A cysteine from the heme-attachment motif was the most distinctive residue of this site on cytochrome c6, lying where a helix gave way to loops. The binder was a 117-residue nanobody.

Target sequence: MRMLKALLSLFMVLLISGCGEEAVEGRWYAQAQVNRGKQVFVENCAECHGRSAQGAFNWRSPLDDGAYPPPPLNGSAHAWHHSFDTLMRTIDKGGIPVGGQMPAFEDKLSEGEKEAAIAYFQSQWDDRIYKAWLDRGGR

Starting nanobody: QLQLVESGGGLVQAGGSMRLSCAASGSILNTFMGWHRQAPGKQRELVAAILKENTGYDDSVKGRFTISRDNTKNTVYLQMNSLKVEDTAVYYCARSTFTNGIFTKYWGQGTQVTVSS

The predicted pose of the binder on its target:
């Protein structure tokens, strides 16, 4: 009886420890998601948005065809105007259907990888921008 | 110098198919490539783009056009099926670069596609 109760407690602890990464204080994401998201972002996004999600320096100036260069995603531009669901859908479908030039990632990136990429660039939003995002219904 | 040369345009009947090619003078590996078109009196518009394995399409061509690439030939393709008169345009290949923080787009000279009814 004692050995069985100890084994059940051990299994409960193992299951809990496998599920329960703590979110960063005041944020929706865990640090592990930010770390994974950096890798996803560098491999898939940084070629256009920069390794620190800073975007192109010329992002405010249209190109010859009227399209805009990749914007910052680090909170200094308009990404915080979009809800989490809109950010996920933008990664899925890209920007081309709405007149942008970003390709779609729904066939390459898993749900967890897309979430991690968002966690990475939102981790660079200062707390004022993140709170403004929450106040607009971002999460 | 980086050069992009489009080929494969011409006259085709509505409902037909055509394949465009864009030969680059240098490596296109891991570069952002796209096909744009410009109809008479209209602005140039992106119709298809590819970066690595990821593609994107304008809604007017989705399901009919397919962008692809051959990295060993440094060539990007646009397979156009079920062509409509509205697809008549000059088609341009584009290569985008992100160098020293500046995003720049480079263009080929274009190839005419004419879809007759």
């Amino acid at each position: 009886m004692r050995m069985l109760k100890a084994l059940l407690s051990l299994f409960m602890v193992l299951l809990i420890s496998g599920c329960g990464e703590e979110a960063v204080e005041g944020r929706w994401y865990a640090q592990a998601q930010v770390n994974r998201g950096k890798q996803v972002f560098v491999e898939n996004c940084a070629e256009c948005h920069g390794r620190s999600a800073q975007g192109a320096f010329n992002w405010r100036s249209p190109l010859d065809d009227g399209a805009y260069p990749p914007p910052p995603l680090n909170g200094s531009a308009h990404a915080w105007h979009h809800s989490f669901d809109t950010l996920m859908r933008t990664i899925d479908k890209g920007g081309i259907p709405v007149g942008g030039q970003m390709p779609a990632f729904e066939d390459k990136l898993s749900e967890g990888e897309k979430e991690a990429a968002i966690a990475y660039f939102q981790s660079q939003w200062d707390d004022r921008i993140y709170k403004a995002w929450l106040d607009r219904g971002g999460r | 110098q980086l050069q992009l040369v489009e080929s494969g345009g011409g006259l085709v009947q509505a409902g037909g198919s055509m394949r465009l090619s864009c030969a680059a003078s240098g490596s296109i590996l891991n570069t952002f490539m796209g096909w744009h078109r410009q109809a008479p009196g209209k602005q140039r518009e992106l119709v298809a783009a590819i970066l690595k394995e990821n593609t994107g399409y304008d809604d007017s061509v989705k399901g009919r056009f397919t962008i692809s690439r051959d990295n060993t030939k440094n060539t990007v393709y646009l397979q156009m099926n079920s062509l409509k008169v509205e697809d008549t345009a000059v088609y341009y290949c584009a290569r985008s670069t992100f160098t020293n923080g500046i995003f720049t787009k480079y263009w080929g000279q274009g190839t005419q596609v004419t879809v007759s009814s």

All structures and binding changes here were computed from a model, and none was measured. Numbering runs sequentially along each chain, without an antibody scheme.

At the start, the binder's CDR2 lay beside target Ala104, Phe105 and Lys108, while its CDR3 reached from target Glu47 and Cys48 across to Pro70. Each round changed the template, meaning the best design so far.

## Round 1: Leu51Ile

Leu51Ile had no expected effect on affinity. In CDR2, leucine had only grazed target Asn44, Glu47 and Pro103, whereas isoleucine rested against Glu47. Rearranging a side chain of the same size probably buried little extra surface, and the template kept leucine.

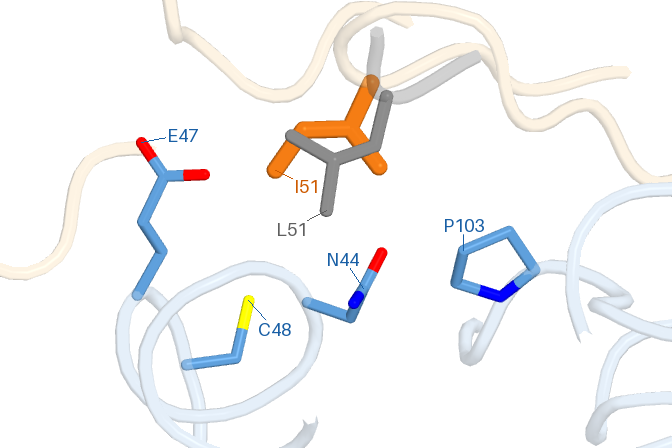
Leu51Ile, with the old side chain in gray, the new one in orange, and target Asn44, Glu47, Cys48 and Pro103 in blue. Throughout, dashed lines are the polar contacts of just the one model drawn; only those that persist from model to model count as bonds in the text.

## Round 2: Asn54Ala

For Asn54Ala, predicted binding was higher. This CDR2 asparagine had hydrogen-bonded to the backbone of target Ala104 and leaned on Phe105 and Lys108. Alanine gave up the bond and sat against target Pro103 and Phe105. A methyl group plausibly suited those nonpolar rings better than an amide, which is costly to strip of water. Ala54 entered the template.

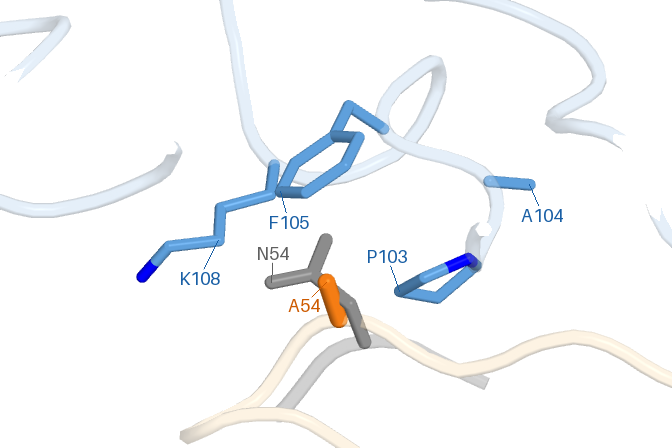
Asn54Ala beside target Pro103, Ala104, Phe105 and Lys108.

## Round 3: Asp58Ile

Following Asp58Ile, modelled affinity increased relative to the template. The CDR2 aspartate had scarcely reached target Ile96, while isoleucine packed against it. The likely benefit was giving a hydrophobic side chain a hydrophobic partner in place of a charge. Ile58 was carried forward.

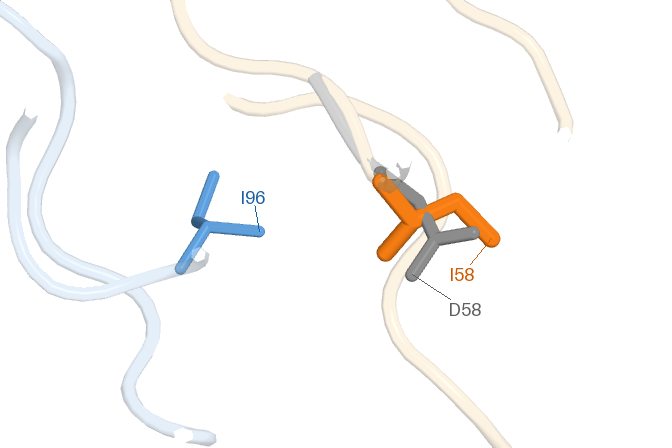
Asp58Ile beside target Ile96.

## Round 4: Ala54Gly/Ile58Asp

When introduced together, Ala54Gly/Ile58Asp severely impaired predicted binding. Glycine only skimmed the target Pro103 and Phe105 surface that alanine had covered, and aspartate surrendered the packing against target Ile96. Elsewhere, binder Phe32 gained contact with target Gln101, and binder Lys105 lost target Leu63.

Undoing round 3 presumably explained part of the loss, but glycine's share was not isolated. Neither change was kept.

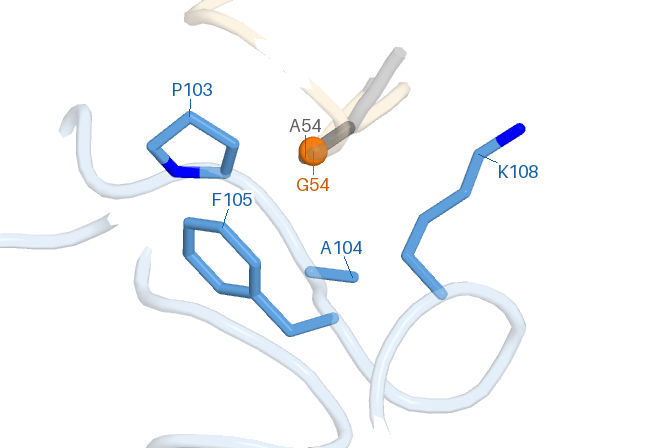
Ala54Gly beside target Pro103, Ala104, Phe105 and Lys108.

## Round 5: Phe98Tyr

With the binder carrying Phe98Tyr, affinity was predicted to hold steady. Either CDR3 ring lay across target Glu47, Gly50, Gly55 and Ala56. Tyrosine added hydrogen bonds to target Gln54 and the Gly55 backbone, and binder Trp107 picked up target Asp64. The new bonds may merely have replaced bonds to water. Phe98 stayed.

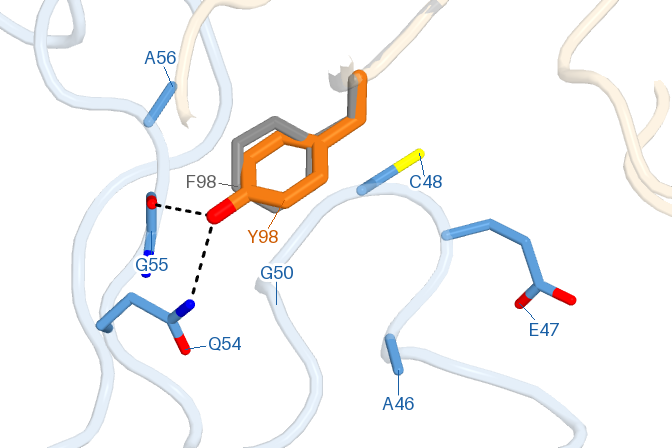
Phe98Tyr among target Glu47, Gly50, Gln54, Gly55 and Ala56.

## Round 6: Ala54Gln/Phe103Met

In the presence of Ala54Gln/Phe103Met, computed binding appeared greatly diminished. Glutamine kept alanine's contacts, reached target Lys108 and hydrogen-bonded to the Ala104 backbone. In CDR3, methionine preserved the backbone bond to target Asn58 and the packing against Leu63, Pro69 and Pro70, but lost Cys48.

Other contacts slipped too: binder Phe32 left target Cys48, binder Phe98 left target Gly50, and binder Lys52 lost its bond to the target Glu43 backbone. Together with new packing at target Gln101 and Asp65, this suggested a shifted fit. Neither change could be blamed alone, and both were dropped.

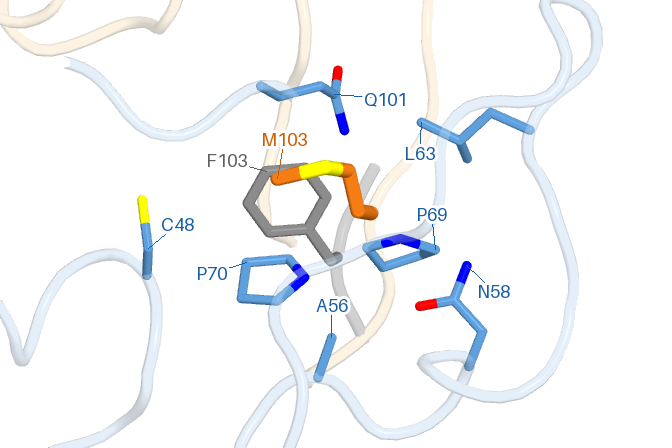
Phe103Met among target Cys48, Asn58, Leu63, Pro69 and Pro70.

## Round 7: Phe32Leu/Leu51Tyr

The predicted effect of Phe32Leu/Leu51Tyr on affinity was beneficial. In CDR1, Leu32 retained target Pro103 but released Cys48. In CDR2, Tyr51 covered target Asn44 as well as the Glu47 that leucine had contacted. Binder Trp107 gained target Asp64, while binder Phe103 lost target Cys48.

Tyrosine's longer reach and polar tip may have suited this polar helix, though the two changes were not separated. Both joined the template.

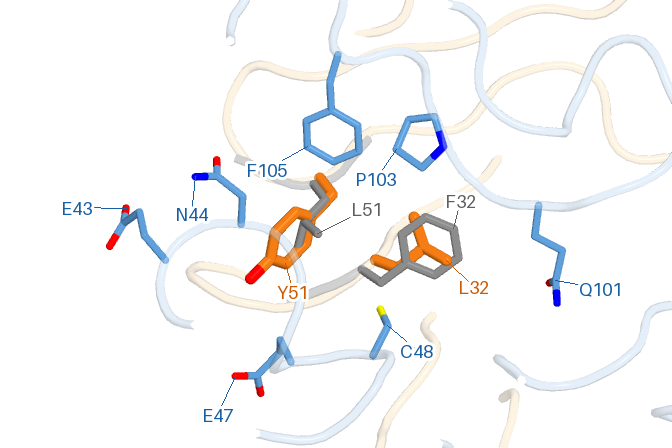
Phe32Leu/Leu51Tyr near target Asn44, Glu47, Cys48, Pro103 and Phe105.

## Round 8: Leu32Val

For Leu32Val, modelled binding was lower. Valine lost leucine's contact with target Pro103 and only brushed Cys48, so it was probably too short to fill the space. A new contact between binder Tyr51 and target Phe105 did not compensate, and Leu32 remained.

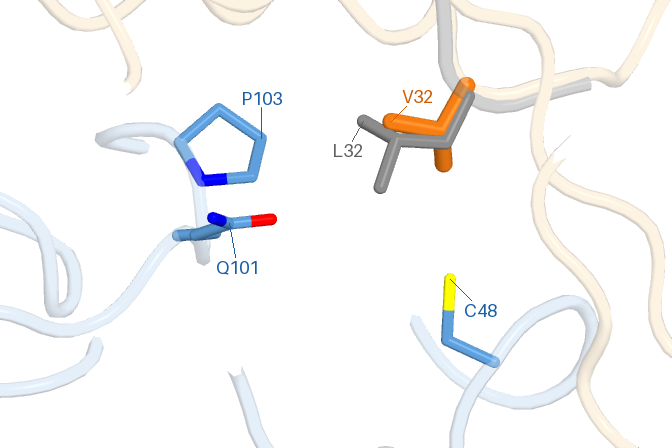
Leu32Val beside target Cys48, Gln101 and Pro103.

## Round 9: Asn30Met

Following Asn30Met, predicted affinity was maintained. Methionine turned a glancing CDR1 contact with target Glu47 into a firmer one, and binder Phe103 regained target Cys48. A charged glutamate probably offered little reward for added nonpolar bulk. The template kept Asn30.

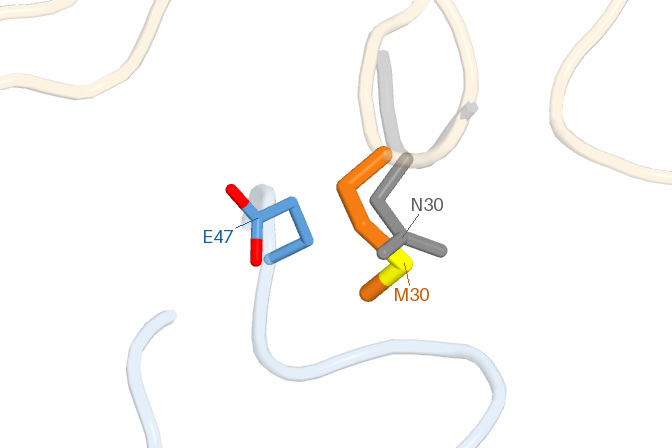
Asn30Met beside target Glu47.

## Round 10: Phe98Tyr

Introduced into the newer template, Phe98Tyr had no appreciable effect on computed binding. Both rings covered target Glu47, Cys48, Gly50, Gly55 and Ala56, and tyrosine again bonded to Gln54 and the Gly55 backbone. Binder Phe103 also reached target Cys48. As in round 5, the hydroxyl seemed dispensable, and Phe98 was retained.

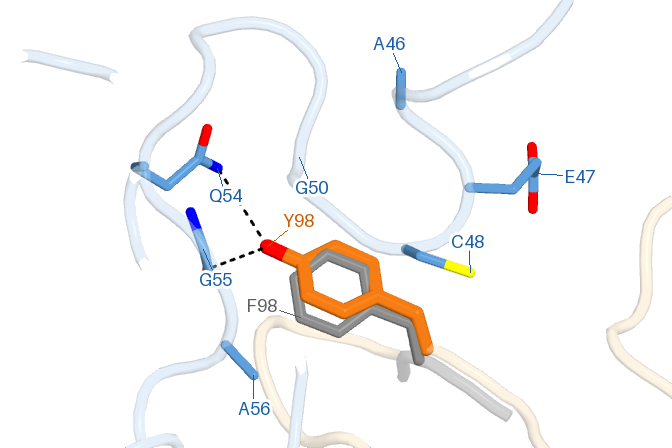
Phe98Tyr among target Glu47, Cys48, Gly50, Gln54, Gly55 and Ala56.

## Round 11: Ser96Leu

With Ser96Leu in the binder, affinity was expected to stay level. This CDR3 serine had no consistent target contact, and leucine only just reached target Gln101, perhaps too distant to matter. New contacts from binder Leu32 to target Cys48 and binder Ile102 to target Asn58 brought no evident gain. Serine stayed.

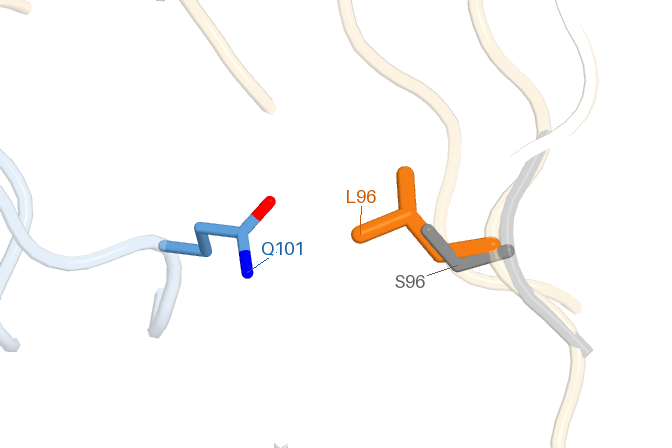
Ser96Leu near target Gln101.

## Round 12: Ile102Gln

In the presence of Ile102Gln, predicted binding appeared unaffected. The CDR3 isoleucine had rested on target Phe57, and glutamine touched both Phe57 and Asn58. Tolerance of a polar side chain suggested a partly exposed position. The template was unchanged.

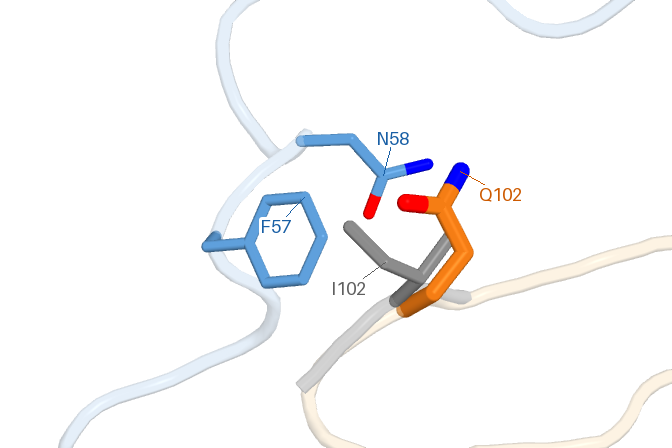
Ile102Gln beside target Phe57 and Asn58.

## Round 13: Ile102Val

The computed effect of Ile102Val on affinity was negligible. The shorter valine lost target Phe57 and merely grazed Asn58, while binder Phe103 gained target Cys48. Side-chain packing against Phe57 thus seemed to contribute little. Valine was not adopted.

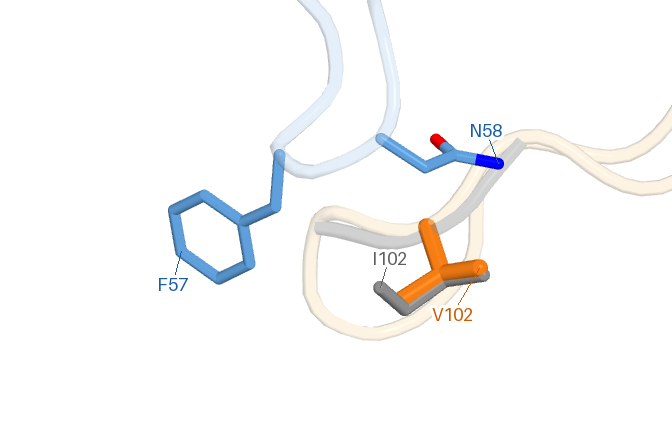
Ile102Val beside target Phe57 and Asn58.

## Round 14: Asn30Thr

For Asn30Thr, predicted binding was steady. Threonine settled against target Glu47, which asparagine had hardly touched. As with methionine, closer contact from this position apparently earned nothing, and Asn30 stayed.

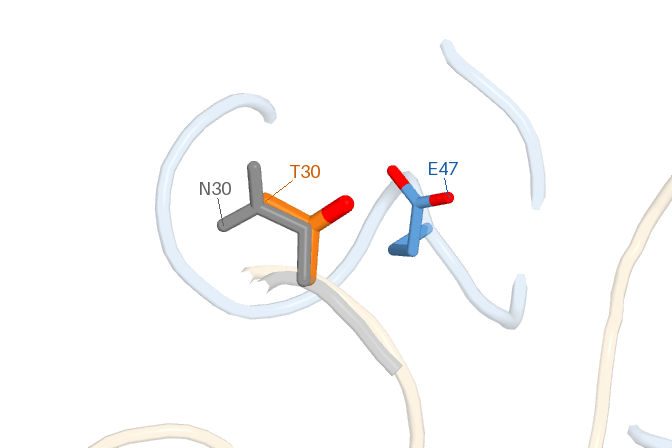
Asn30Thr beside target Glu47.

## Round 15: Ile102Leu

After Ile102Leu, modelled affinity remained near the template's. Leucine exchanged contact with target Phe57 for contact with Asn58. This stretch of CDR3 may have been held mainly by the flanking backbone hydrogen bonds, leaving the side chain free to vary. Ile102 was kept.

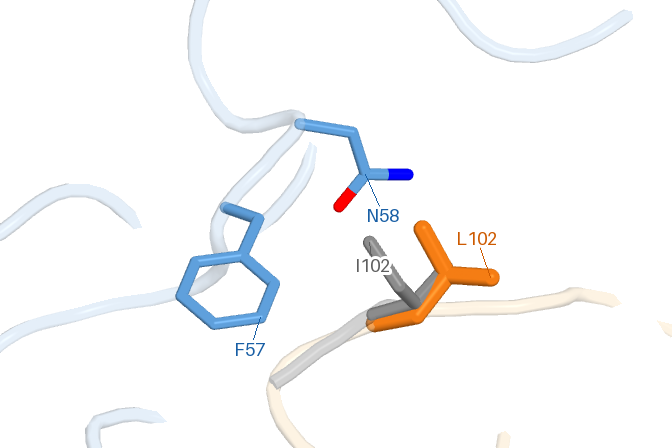
Ile102Leu beside target Phe57 and Asn58.

## Round 16: Ala54Gly/Phe103Tyr

When introduced into the template, Ala54Gly/Phe103Tyr impaired predicted binding. Glycine lost alanine's packing against target Pro103 and Phe105. Tyrosine matched phenylalanine's backbone bond to target Asn58 and its contacts with Leu63, Pro69 and Pro70. Binder Tyr51 gained target Phe105, and binder Trp107 lost its packing against target Asp64.

The contacts pointed toward the missing methyl group, but a cost from the new hydroxyl could not be excluded. Both changes were discarded.

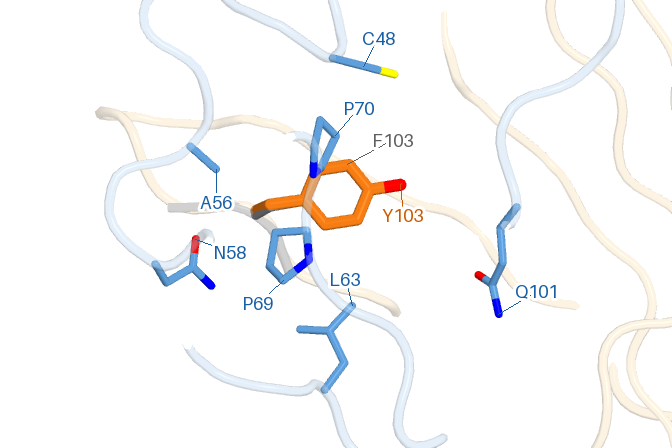
Phe103Tyr among target Cys48, Asn58, Leu63, Pro69 and Pro70.

## The resulting design

The best design was the template from round 7, carrying Phe32Leu/Leu51Tyr/Asn54Ala/Asp58Ile. It was predicted to bind far better than the starting nanobody, and its interface was modelled with confidence.

Final nanobody: QLQLVESGGGLVQAGGSMRLSCAASGSILNTLMGWHRQAPGKQRELVAAIYKEATGYIDSVKGRFTISRDNTKNTVYLQMNSLKVEDTAVYYCARSTFTNGIFTKYWGQGTQVTVSS

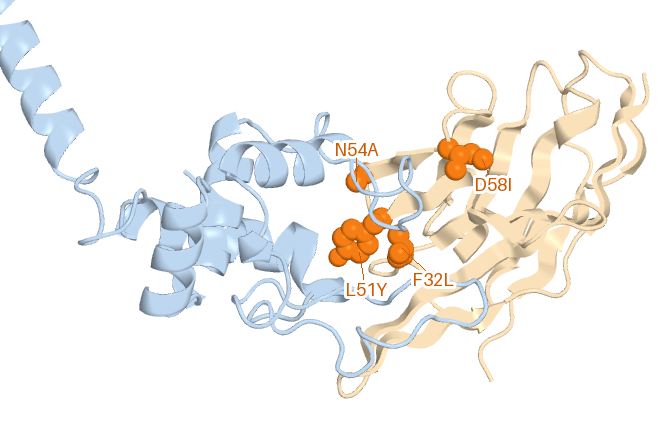
The final complex, with the target in pale blue, the binder in pale orange and the side chains that differ from the start as orange spheres.

## What this target wants

The predictions favored fitted nonpolar side chains opposite the target's nonpolar residues: binder Ala54 against target Pro103 and Phe105, binder Ile58 against target Ile96, and binder Leu32 against target Pro103. They also favored binder Tyr51 across target Asn44 and Glu47, at least when paired with Leu32.

The rest of the modelled interface persisted from the start. Binder position 98 held an aromatic ring, phenylalanine or tyrosine, over target Gly50, Gly55 and Ala56, and binder Phe103 covered target Leu63, Pro69 and Pro70. The backbones of binder Thr55, Gly101 and Phe103 bonded to target Ala104, Phe57 and Asn58, respectively. Binder Lys105 formed a salt bridge with target Asp65, and binder Trp107 bonded to target Asp64.

In the binder, the predictions argued against aspartate at 58, asparagine at 54 and shortening to valine at 32. Glycine or glutamine at 54 and methionine or tyrosine at 103 were suspect, though seen only in paired changes. Extra contacts from positions 30, 96 and 102, like extra hydrogen bonds from 98, offered no predicted advantage.